The starting design was a 90-residue minibinder with helices and four strands, modelled against a 2OG-Fe dioxygenase family protein from Enterobacterales, possibly a single domain of it. All structures and outcomes here were computed, not measured.

Target sequence: MKLIDEFYALPLNLINTTANEIKKQGWAFIAGQDVIDDLELDYDYVSSFGCYWDSLVRDEFMADNGTYRYRRYSHFRLEDPHGKLILLPHEPYSQSTEFNYLNGGVERYYPPLETNFINHPLFISLIRGLAQIFNCAEKETRTWTIRLYPYRILTNKIETGKPTPEGLHRDGVDYIAMALIRRVNVSGGVTTITDSQRTPLHSKTLNQPMDIIVADDRRIMHEVSPISCSQGSQGYRDVLVIAFERECPC

Starting sequence: MSKSRKLFEEFLKRLSEKQLKEFEEKVEKRKEESDGKLFFFVILYFTKDGKTYKDLLVIFLPEDGNEEILVVSIDENSGKAEIYVKIFPN

Predicted structure:
Amino acid sequence: MKLIDEFYALPLNLINTTANEIKKQGWAFIAGQDVIDDLELDYDYVSSFGCYWDSLVRDEFMADNGTYRYRRYSHFRLEDPHGKLILLPHEPYSQSTEFNYLNGGVERYYPPLETNFINHPLFISLIRGLAQIFNCAEKETRTWTIRLYPYRILTNKIETGKPTPEGLHRDGVDYIAMALIRRVNVSGGVTTITDSQRTPLHSKTLNQPMDIIVADDRRIMHEVSPISCSQGSQGYRDVLVIAFERECPC
Amino acid sequence: MSKSRKLFEEFLKRLSEKQLKEFEEKVEKRKEESDGKLFFFVILYFTKDGKTYKDLLVIFLPEDGNEEILVVSIDENSGKAEIYVKIFPN
């Protein structure tokens, strides 16, 4: 029998191990080498996915008036394991009002994700794999609203890049994934995970393509240290942040 | 061989010869109809009504057409497999 040309399934042991770590400690780390190897990806496929960060659009809504952040935004719905990943109608992003709607509630328009990004095999495999991990952590199949935040953070001689200019925080969702795409000529960008009392639990620099931290956003807080050029005059850090929120009124 | 490829091959070994042929024909047909633009597979595990299922999804994403998902679902208790297609209009 001829095999299907492309395979994009996470092994069950990776799903179960990751879900168990989330349940135990509130977060887990997935090494990018394991993602690449387990999905049978070649380097060209990973590199082509990363090229979509070159067309991100400068964020004009930075509270510190910084010019170092580039992004897009789209959101999706996944109703069940057999359903399609539904691109929802594009709308302005607003910070979760559940968190602090007295201070946050400004709607911000960002350009949507590009069609070829949305249809990229790595993107689809990652989203469905994360859904399986989070369903396993929930011990139940959920309907998810899934928000996508590709970011490029620049740094140069004049401007320090701040991946989390707000500092230590929660996103106000159920689960997050923070996937490194590329680091070019940067130092810093250390991810710190704390409990809800701000006690440090772990610090890790995501270094390799597809290194991923997944976290229960109800249990832990996170931040990423500023970046600066390691050599020369400029650098950047590319990440994909993915937020999963259960669709139920509680 | 990757863990994902091994998982896929082990899944297919659980189909009867007739079902494997049906699966291959449905894949080939959709590749031809979509010019082989994009497809993927996912293996899912879930429990419903006290039964455990292991499902293979093959996803077809044509540029100008409907998304289709070919599902092969194995009831882990009986070993019985079912093959069907879901079509999602644009």
């Amino acid at each position: 029998m001829k095999l299907i040309d492309e395979f994009y399934a996470l092994p069950l042991n990776l799903i179960n191990t990751t879900a168990n770590e989330i349940k135990k400690q509130g977060w887990a780390f997935i090494a990018g080498q394991d993602v690449i190897d387990d999905l049978e990806l070649d380097y060209d496929y990973v590199s082509s996915f990363g090229c979509y960060w070159d067309s991100l659009v400068r964020d004009e809504f930075m509270a510190d008036n910084g010019t170092y952040r580039y992004r897009r935004y789209s959101h999706f719905r996944l109703e069940d394991p057999h359903g399609k990943l539904i691109l929802l109608p594009h709308e302005p992003y607003s910070q979760s009002t559940e968190f602090n709607y007295l201070n946050g509630g400004v709607e911000r328009y960002y350009p949507p994700l590009e069609t070829n990004f949305i249809n990229h095999p790595l993107f689809i495999s990652l989203i469905r794999g994360l859904a399986q991990i989070f369903n396993c952590a929930e011990k139940e199949t959920r309907t998810w609203t899934i928000r996508l935040y590709p970011y490029r953070i620049l740094t140069n001689k004049i401007e320090t890049g701040k991946p989390t200019p707000e500092g230590l925080h929660r996103d106000g969702v159920d689960y997050i994934a923070m996937a490194l795409i590329r680091r070019v000529n940067v130092s810093g960008g250390v991810t710190t995970i704390t409990d809800s009392q701000r006690t440090p639990l772990h610090s890790k620099t995501l270094n390799q393509p597809m290194d991923i931290i997944v976290a229960d956003d109800r249990r832990i807080m996170h931040e990423v240290s500023p970046i600066s050029c390691s050599q020369g005059s400029q650098g950047y850090r590319d990440v994909l942040v993915i937020a999963f929120e259960r669709e139920c009124p509680c | 061989m990757s863990k994902s490829r091994k998982l896929f091959e082990e899944f297919l070994k659980r189909l009867s010869e007739k079902q494997l042929k049906e699966f291959e024909e449905k894949v080939e047909k959709r590749k031809e109809e979509s010019d082989g633009k994009l497809f993927f597979f996912v293996i899912l595990y879930f429990t419903k009504d006290g039964k455990t299922y292991k499902d293979l999804l093959v996803i077809f994403l044509p540029e100008d057409g409907n998304e289709e998902i070919l599902v092969v679902s194995i009831d882990e208790n009986s070993g019985k497999a079912e093959i069907y297609v879901k079509i999602f209009p644009n």

The binder's first helix and first strand lay along the target's N-terminal stretch, around Phe7 and Tyr8. The helix also reached target Asp38 and Glu40, while the strand crossed the target helix bearing Pro121, Ile124 and Arg128. Several strand residues gathered around the target's His82 loop. Each variant was built on the best design so far, called the parent sequence.

The first variant was Lys3Ile + Leu44Asn + Leu57Tyr. Lys3 had touched target Pro11 and Asp38, Leu44 target Pro81 and Gln132, and Leu57 target His82. The predicted annotation was strongly affinity-reducing. No reliable pose emerged, so the loss could not be traced to any one swap.

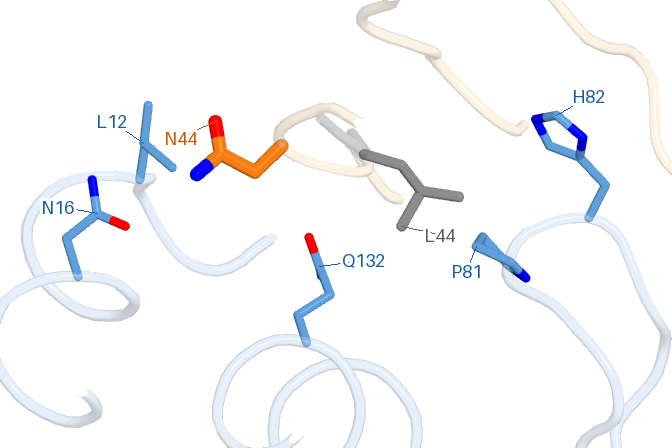
Leu44Asn laid onto the parent pose near target Pro81, His82 and Gln132, with the old side chain gray, the new one orange and target residues blue. Each close-up shows one of several predicted models, with close polar atoms joined by dashes; a bond that most other predictions lack is treated as absent in the text.

In Lys3Arg + Ser4Phe, Lys3 was replaced along with a serine that had hydrogen-bonded to the backbone of target Ala9 and Asp38. Affinity was estimated to be higher than the parent's, and this became the parent sequence. Arg3 formed a salt bridge with target Asp38, and Phe4 settled against target Phe7, Tyr8 and Ala9. Charge pairing and aromatic packing together may have outweighed the lost hydrogen bonds.

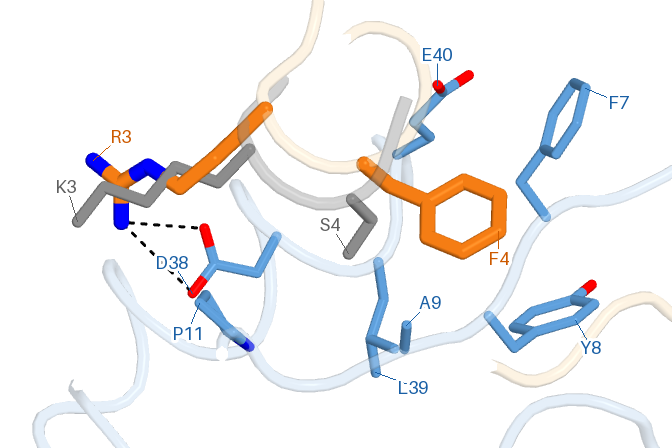
Ser4Phe and Lys3Arg beside target Phe7, Tyr8, Ala9 and Asp38.

Lys31Arg + Leu57Lys changed a lysine paired with target Asp5 and the leucine against target His82. The variant seemed, in the model, to bind far less strongly than the parent. Its placement was uncertain. The first swap conserved charge, so a new charge in the packed position 57 was the likelier, though unproven, cause.

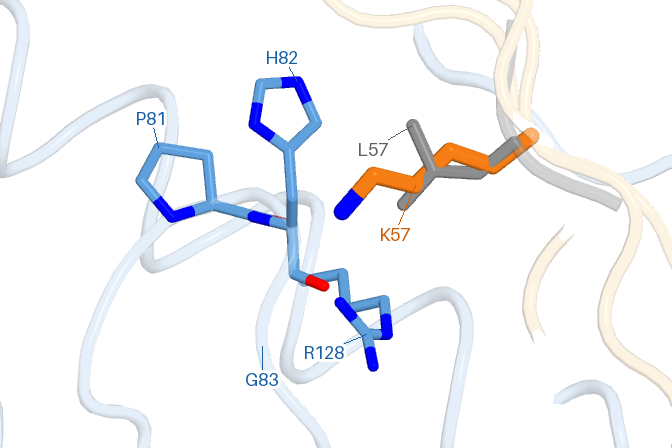
Leu57Lys laid onto the parent pose near target Pro81, His82 and Arg128.

Arg5Asn + Glu67Ala + Phe88Trp altered residues that had touched, respectively, target Phe7, Lys84, and both Gly83 and Lys84. The set was computed to be strongly affinity-reducing. Without a dependable pose, removing an acid beside a target lysine and enlarging a packed ring remained only candidate explanations.

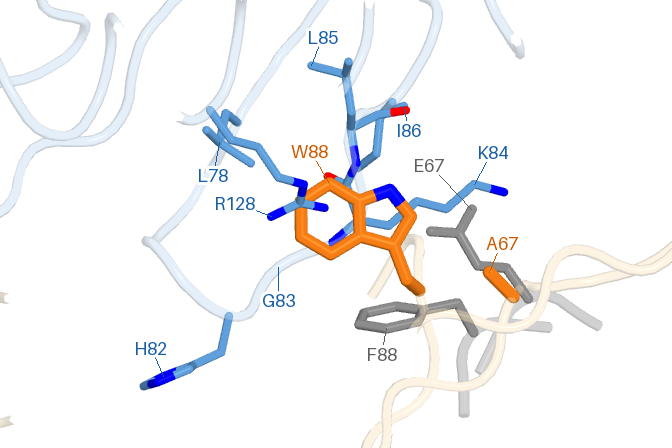
Phe88Trp and Glu67Ala laid onto the parent pose near target His82, Gly83 and Lys84.

Arg5Gln + Phe41Ala + Leu57Ala revisited the contacts with target Phe7 and His82. Phe41 had rested on target Ile4 and shared a backbone hydrogen bond with target Tyr8. Estimated affinity fell far below the parent's. The binder could not be placed with confidence, perhaps because two large hydrophobic side chains had been cut back at once.

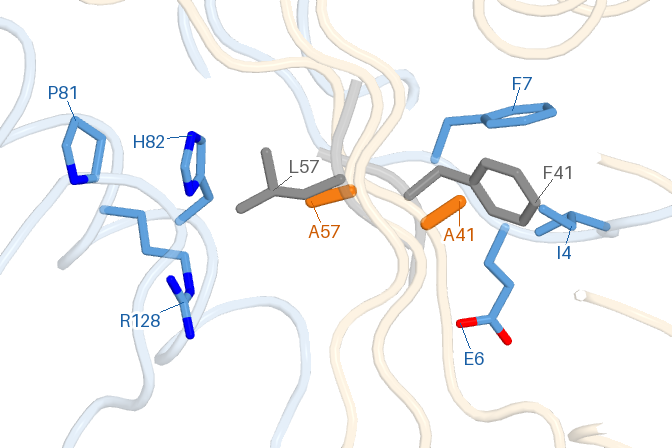
Phe41Ala and Leu57Ala with target Ile4, Phe7 and His82.

In Phe8Leu + Glu28Met + Val71Leu, Phe8 had covered target Ile4 and Phe7, Glu28 had grazed target Leu3, and Val71 had met target His82. Predicted binding appeared much weaker than the parent's. No trustworthy pose was available to explain why.

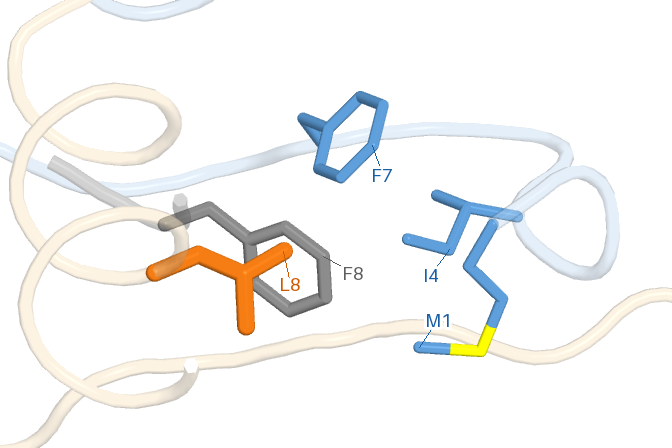
Phe8Leu laid onto the parent pose near target Met1, Ile4 and Phe7.

Phe4His + Glu28Leu replaced the ring on target Phe7, Tyr8 and Ala9, plus the glutamate near target Leu3. The pair was predicted to be affinity-reducing. His4 turned toward target Asp38, Leu39 and Glu40, making hydrogen bonds, while Leu28 made no lasting contact. The polar contacts probably did not repay the lost aromatic packing.

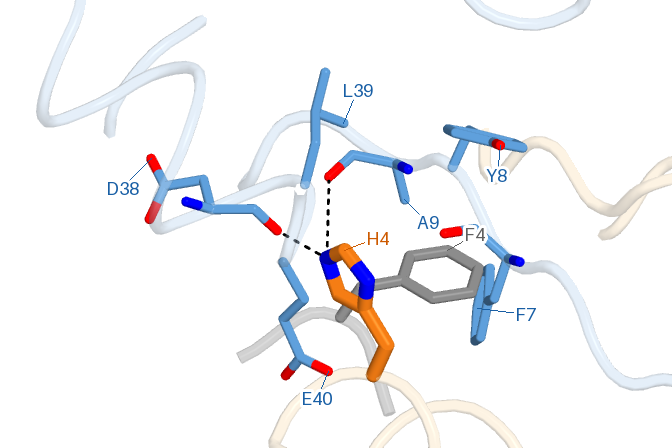
Phe4His between target Phe7 to Ala9 and Asp38 to Glu40.

Next came Arg3Lys + Val42Arg + Glu67Asp. Arg3 had paired with target Asp38, Val42 had brushed target Tyr8 and Arg128, and Glu67 had leaned on target Lys84. Affinity was estimated to be lower than the parent's. In a shifted pose, Arg42 and Asp67 formed salt bridges with target Glu6 and Lys84, respectively. However, Arg42 sat near the like charge of target Arg128, and Lys3 left target Asp38 for Glu40, either of which could have offset the gains.

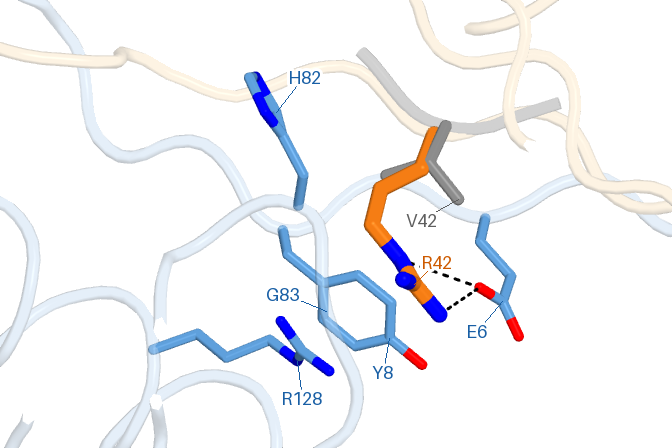
Val42Arg near target Glu6 and Arg128, with the old binder laid onto the new pose.

In Leu7Glu + Phe46Arg + Thr47Trp, only Phe46 had held a steady contact, with target His82. The modelled variant seemed to bind far more strongly and became the parent sequence. The pose shifted, and Glu7 hydrogen-bonded to the backbone of target Leu12 and Asn13. Arg46 hydrogen-bonded to target His82 and touched Pro81 and Thr141. Trp47 lay against target Asn135, Cys136, Lys139 and Glu140, its backbone bonding to Thr141. Recruiting two idle positions probably helped by widening the interface, though no swap was tested alone.

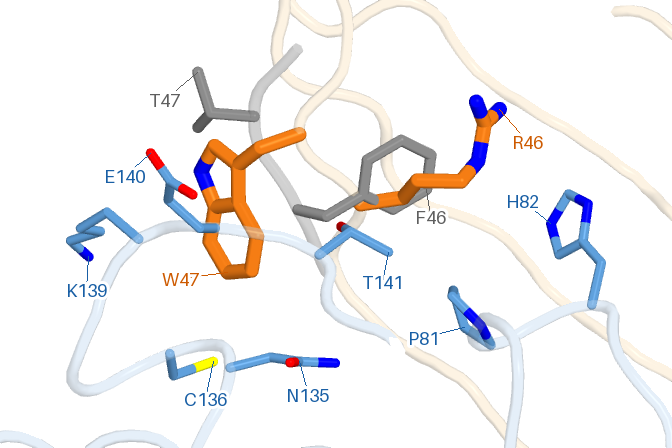
Thr47Trp and Phe46Arg near target His82, Cys136 and Thr141, with the old binder laid onto the new pose.

Phe40Leu + Leu57Val + Tyr84Ala followed. Phe40 had spanned target Phe7 to Ala9 and the helix residues Ile124, Ser125 and Arg128. Leu57 had pressed on target His82, which Tyr84 only skimmed. The computed annotation was affinity-neutral, and the parent stayed. Leu40 kept the contacts with target Phe7 to Ala9, Val57 kept target His82, and Ala84 lost touch. New packing by binder Leu38 and Leu61 on target Pro121 may have compensated for the smaller side chains.

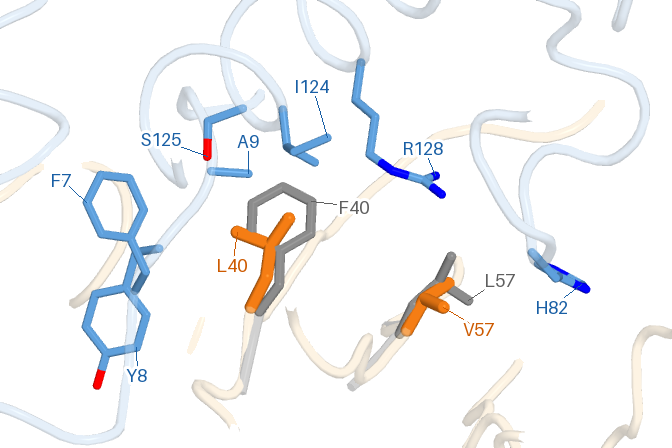
Phe40Leu and Leu57Val with target Phe7, Tyr8, His82 and Ile124.

Phe40Gln + Ile43Pro + Lys54Ser changed the same phenylalanine and two residues near target Leu12. Ile43 had packed on it and made a backbone hydrogen bond to target Gln132, whereas Lys54 had only grazed it. Estimated affinity was far below the parent's. The binder moved, leaving Gln40 just reaching target Asp5, Pro43 on target Ala9 and Ser54 out of contact. Glutamine probably suited the hydrophobic patch poorly, and proline, lacking a backbone NH, may have disrupted the strand.

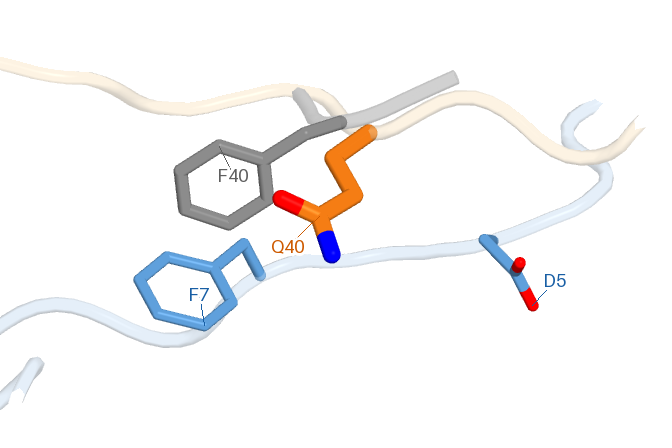
Phe40Gln near target Asp5 and Phe7, with the old binder laid onto the new pose.

Leu57Ile + Leu61Met involved the contact with target His82 and a leucine at the fringe of target Phe7 and Ile124. The variant was predicted to bind about as strongly as the parent, which was retained. Ile57 still met target His82 and Met61 made no steady contact, while binder Arg46 lost its hydrogen bond to that histidine. Another branched hydrophobic residue apparently sufficed at position 57.

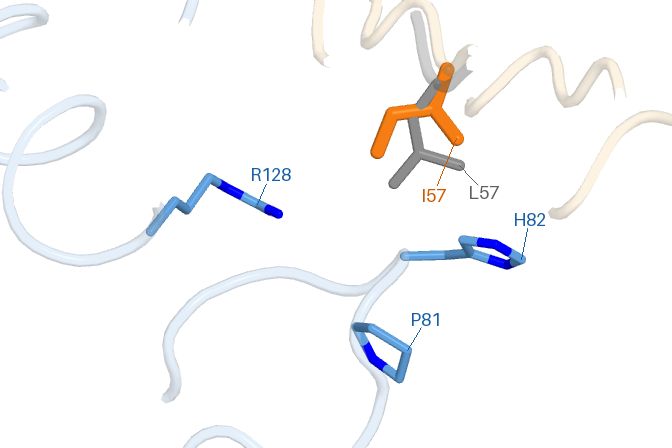
Leu57Ile beside target Pro81, His82 and Arg128.

In Lys13Ser + Phe41Leu + Leu57Gly, Lys13 had made no lasting contact and Leu57 had touched target His82. Phe41 had packed on target Glu6 and Tyr8 and paired its backbone with Phe7 and Ala9. The prediction marked the set as strongly affinity-reducing. The pose slid, with Leu41 touching target Leu3 and pairing with Asp5, while Ser13 and Gly57 held nothing. The ring may have helped fix the strand's register, and glycine offered no side chain to the histidine.

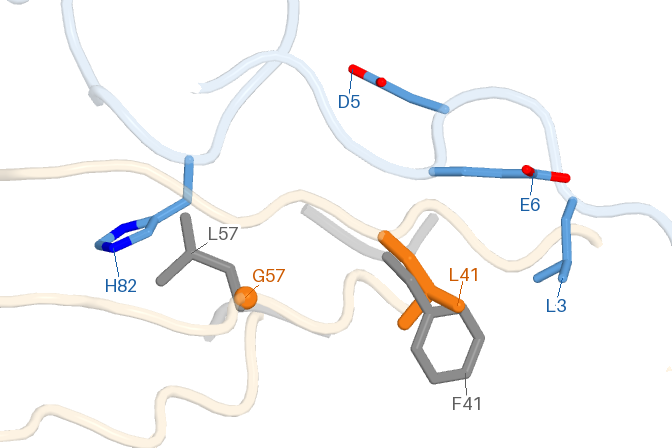
Phe41Leu and Leu57Gly with target Leu3, Asp5 and His82, the old binder laid onto the new pose.

Phe40Met + Leu44Ala + Tyr45Leu altered the residue spanning the target's strand and helix, the leucine on target Pro81 and Gln132, and the tyrosine on target Leu12. Estimated affinity was close to that of the parent, which remained in place. Met40 touched target Phe7, Pro121, Ile124 and Ser125, and the other two kept their partners. Nonpolar packing seemed to matter more here than exact shape.

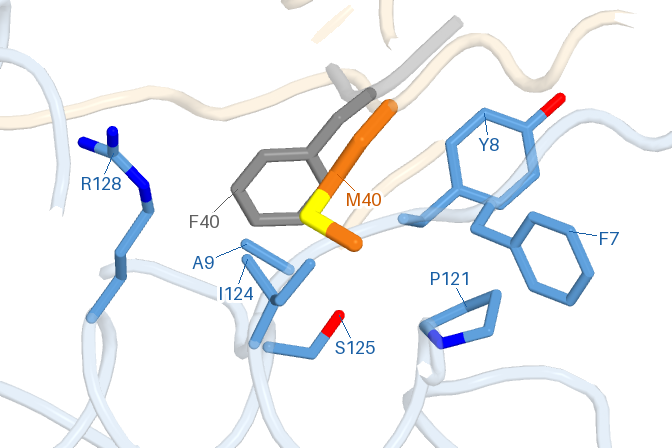
Phe40Met among target Phe7, Pro121, Ile124 and Ser125.

Ile43Val + Glu67Phe changed the isoleucine contacting target Leu12 and Gln132 and the glutamate against target Lys84. The modelled variant appeared to bind far less strongly than the parent. Val43 lost both contacts, Phe67 stayed on target Lys84, and binder Lys31 lost its salt bridge to target Glu6. Shorter reach at position 43 and a missing acid at 67 could both have contributed.

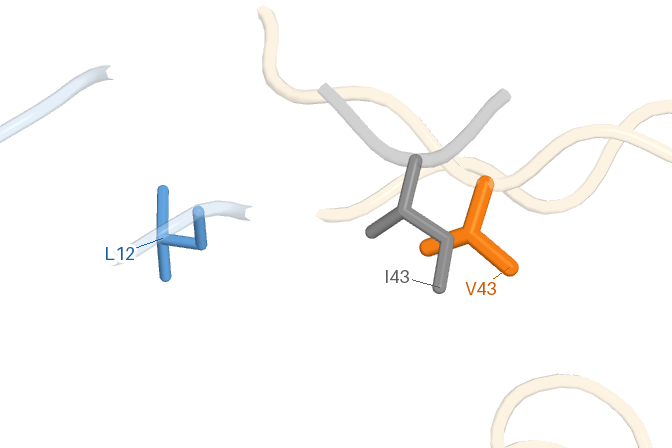
Ile43Val beside target Leu12.

The best design carried Lys3Arg + Ser4Phe + Leu7Glu + Phe46Arg + Thr47Trp. Its interface was modelled confidently, and it was predicted to bind far more strongly than the starting design.

Final sequence: MSRFRKEFEEFLKRLSEKQLKEFEEKVEKRKEESDGKLFFFVILYRWKDGKTYKDLLVIFLPEDGNEEILVVSIDENSGKAEIYVKIFPN

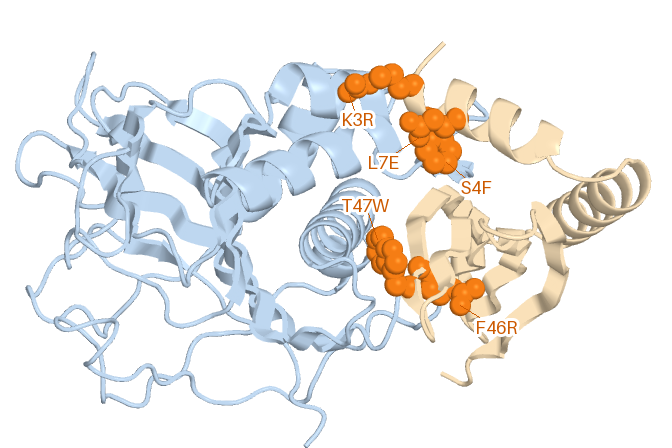
The final complex, with the target pale blue, the binder pale orange and side chains changed from the start as orange spheres.

The predictions favored a binder strand whose Phe39 and Phe41 paired through the backbone with target Asp5, Phe7 and Ala9. Along that strand they favored a sizeable hydrophobic residue at 40 (Phe, Leu or Met), Ile43 against target Leu12, Arg46 at target His82, and Trp47 near target Cys136. In the first helix, they favored Arg3 by target Asp38, Phe4 on target Tyr8 and Ala9, and Glu7 by the backbone of target Leu12 and Asn13. Around the target's His82 loop, Leu, Ile or Val served at binder position 57, and the best design kept Glu67 beside target Lys84.

Disfavored variants included those with a smaller residue at 41, glutamine at 40, proline or valine at 43, arginine at 42 near target Arg128, no acid at 67, or a tiny, charged or aromatic residue at 57. Because every swap came with others, these preferences remained inferences from combinations.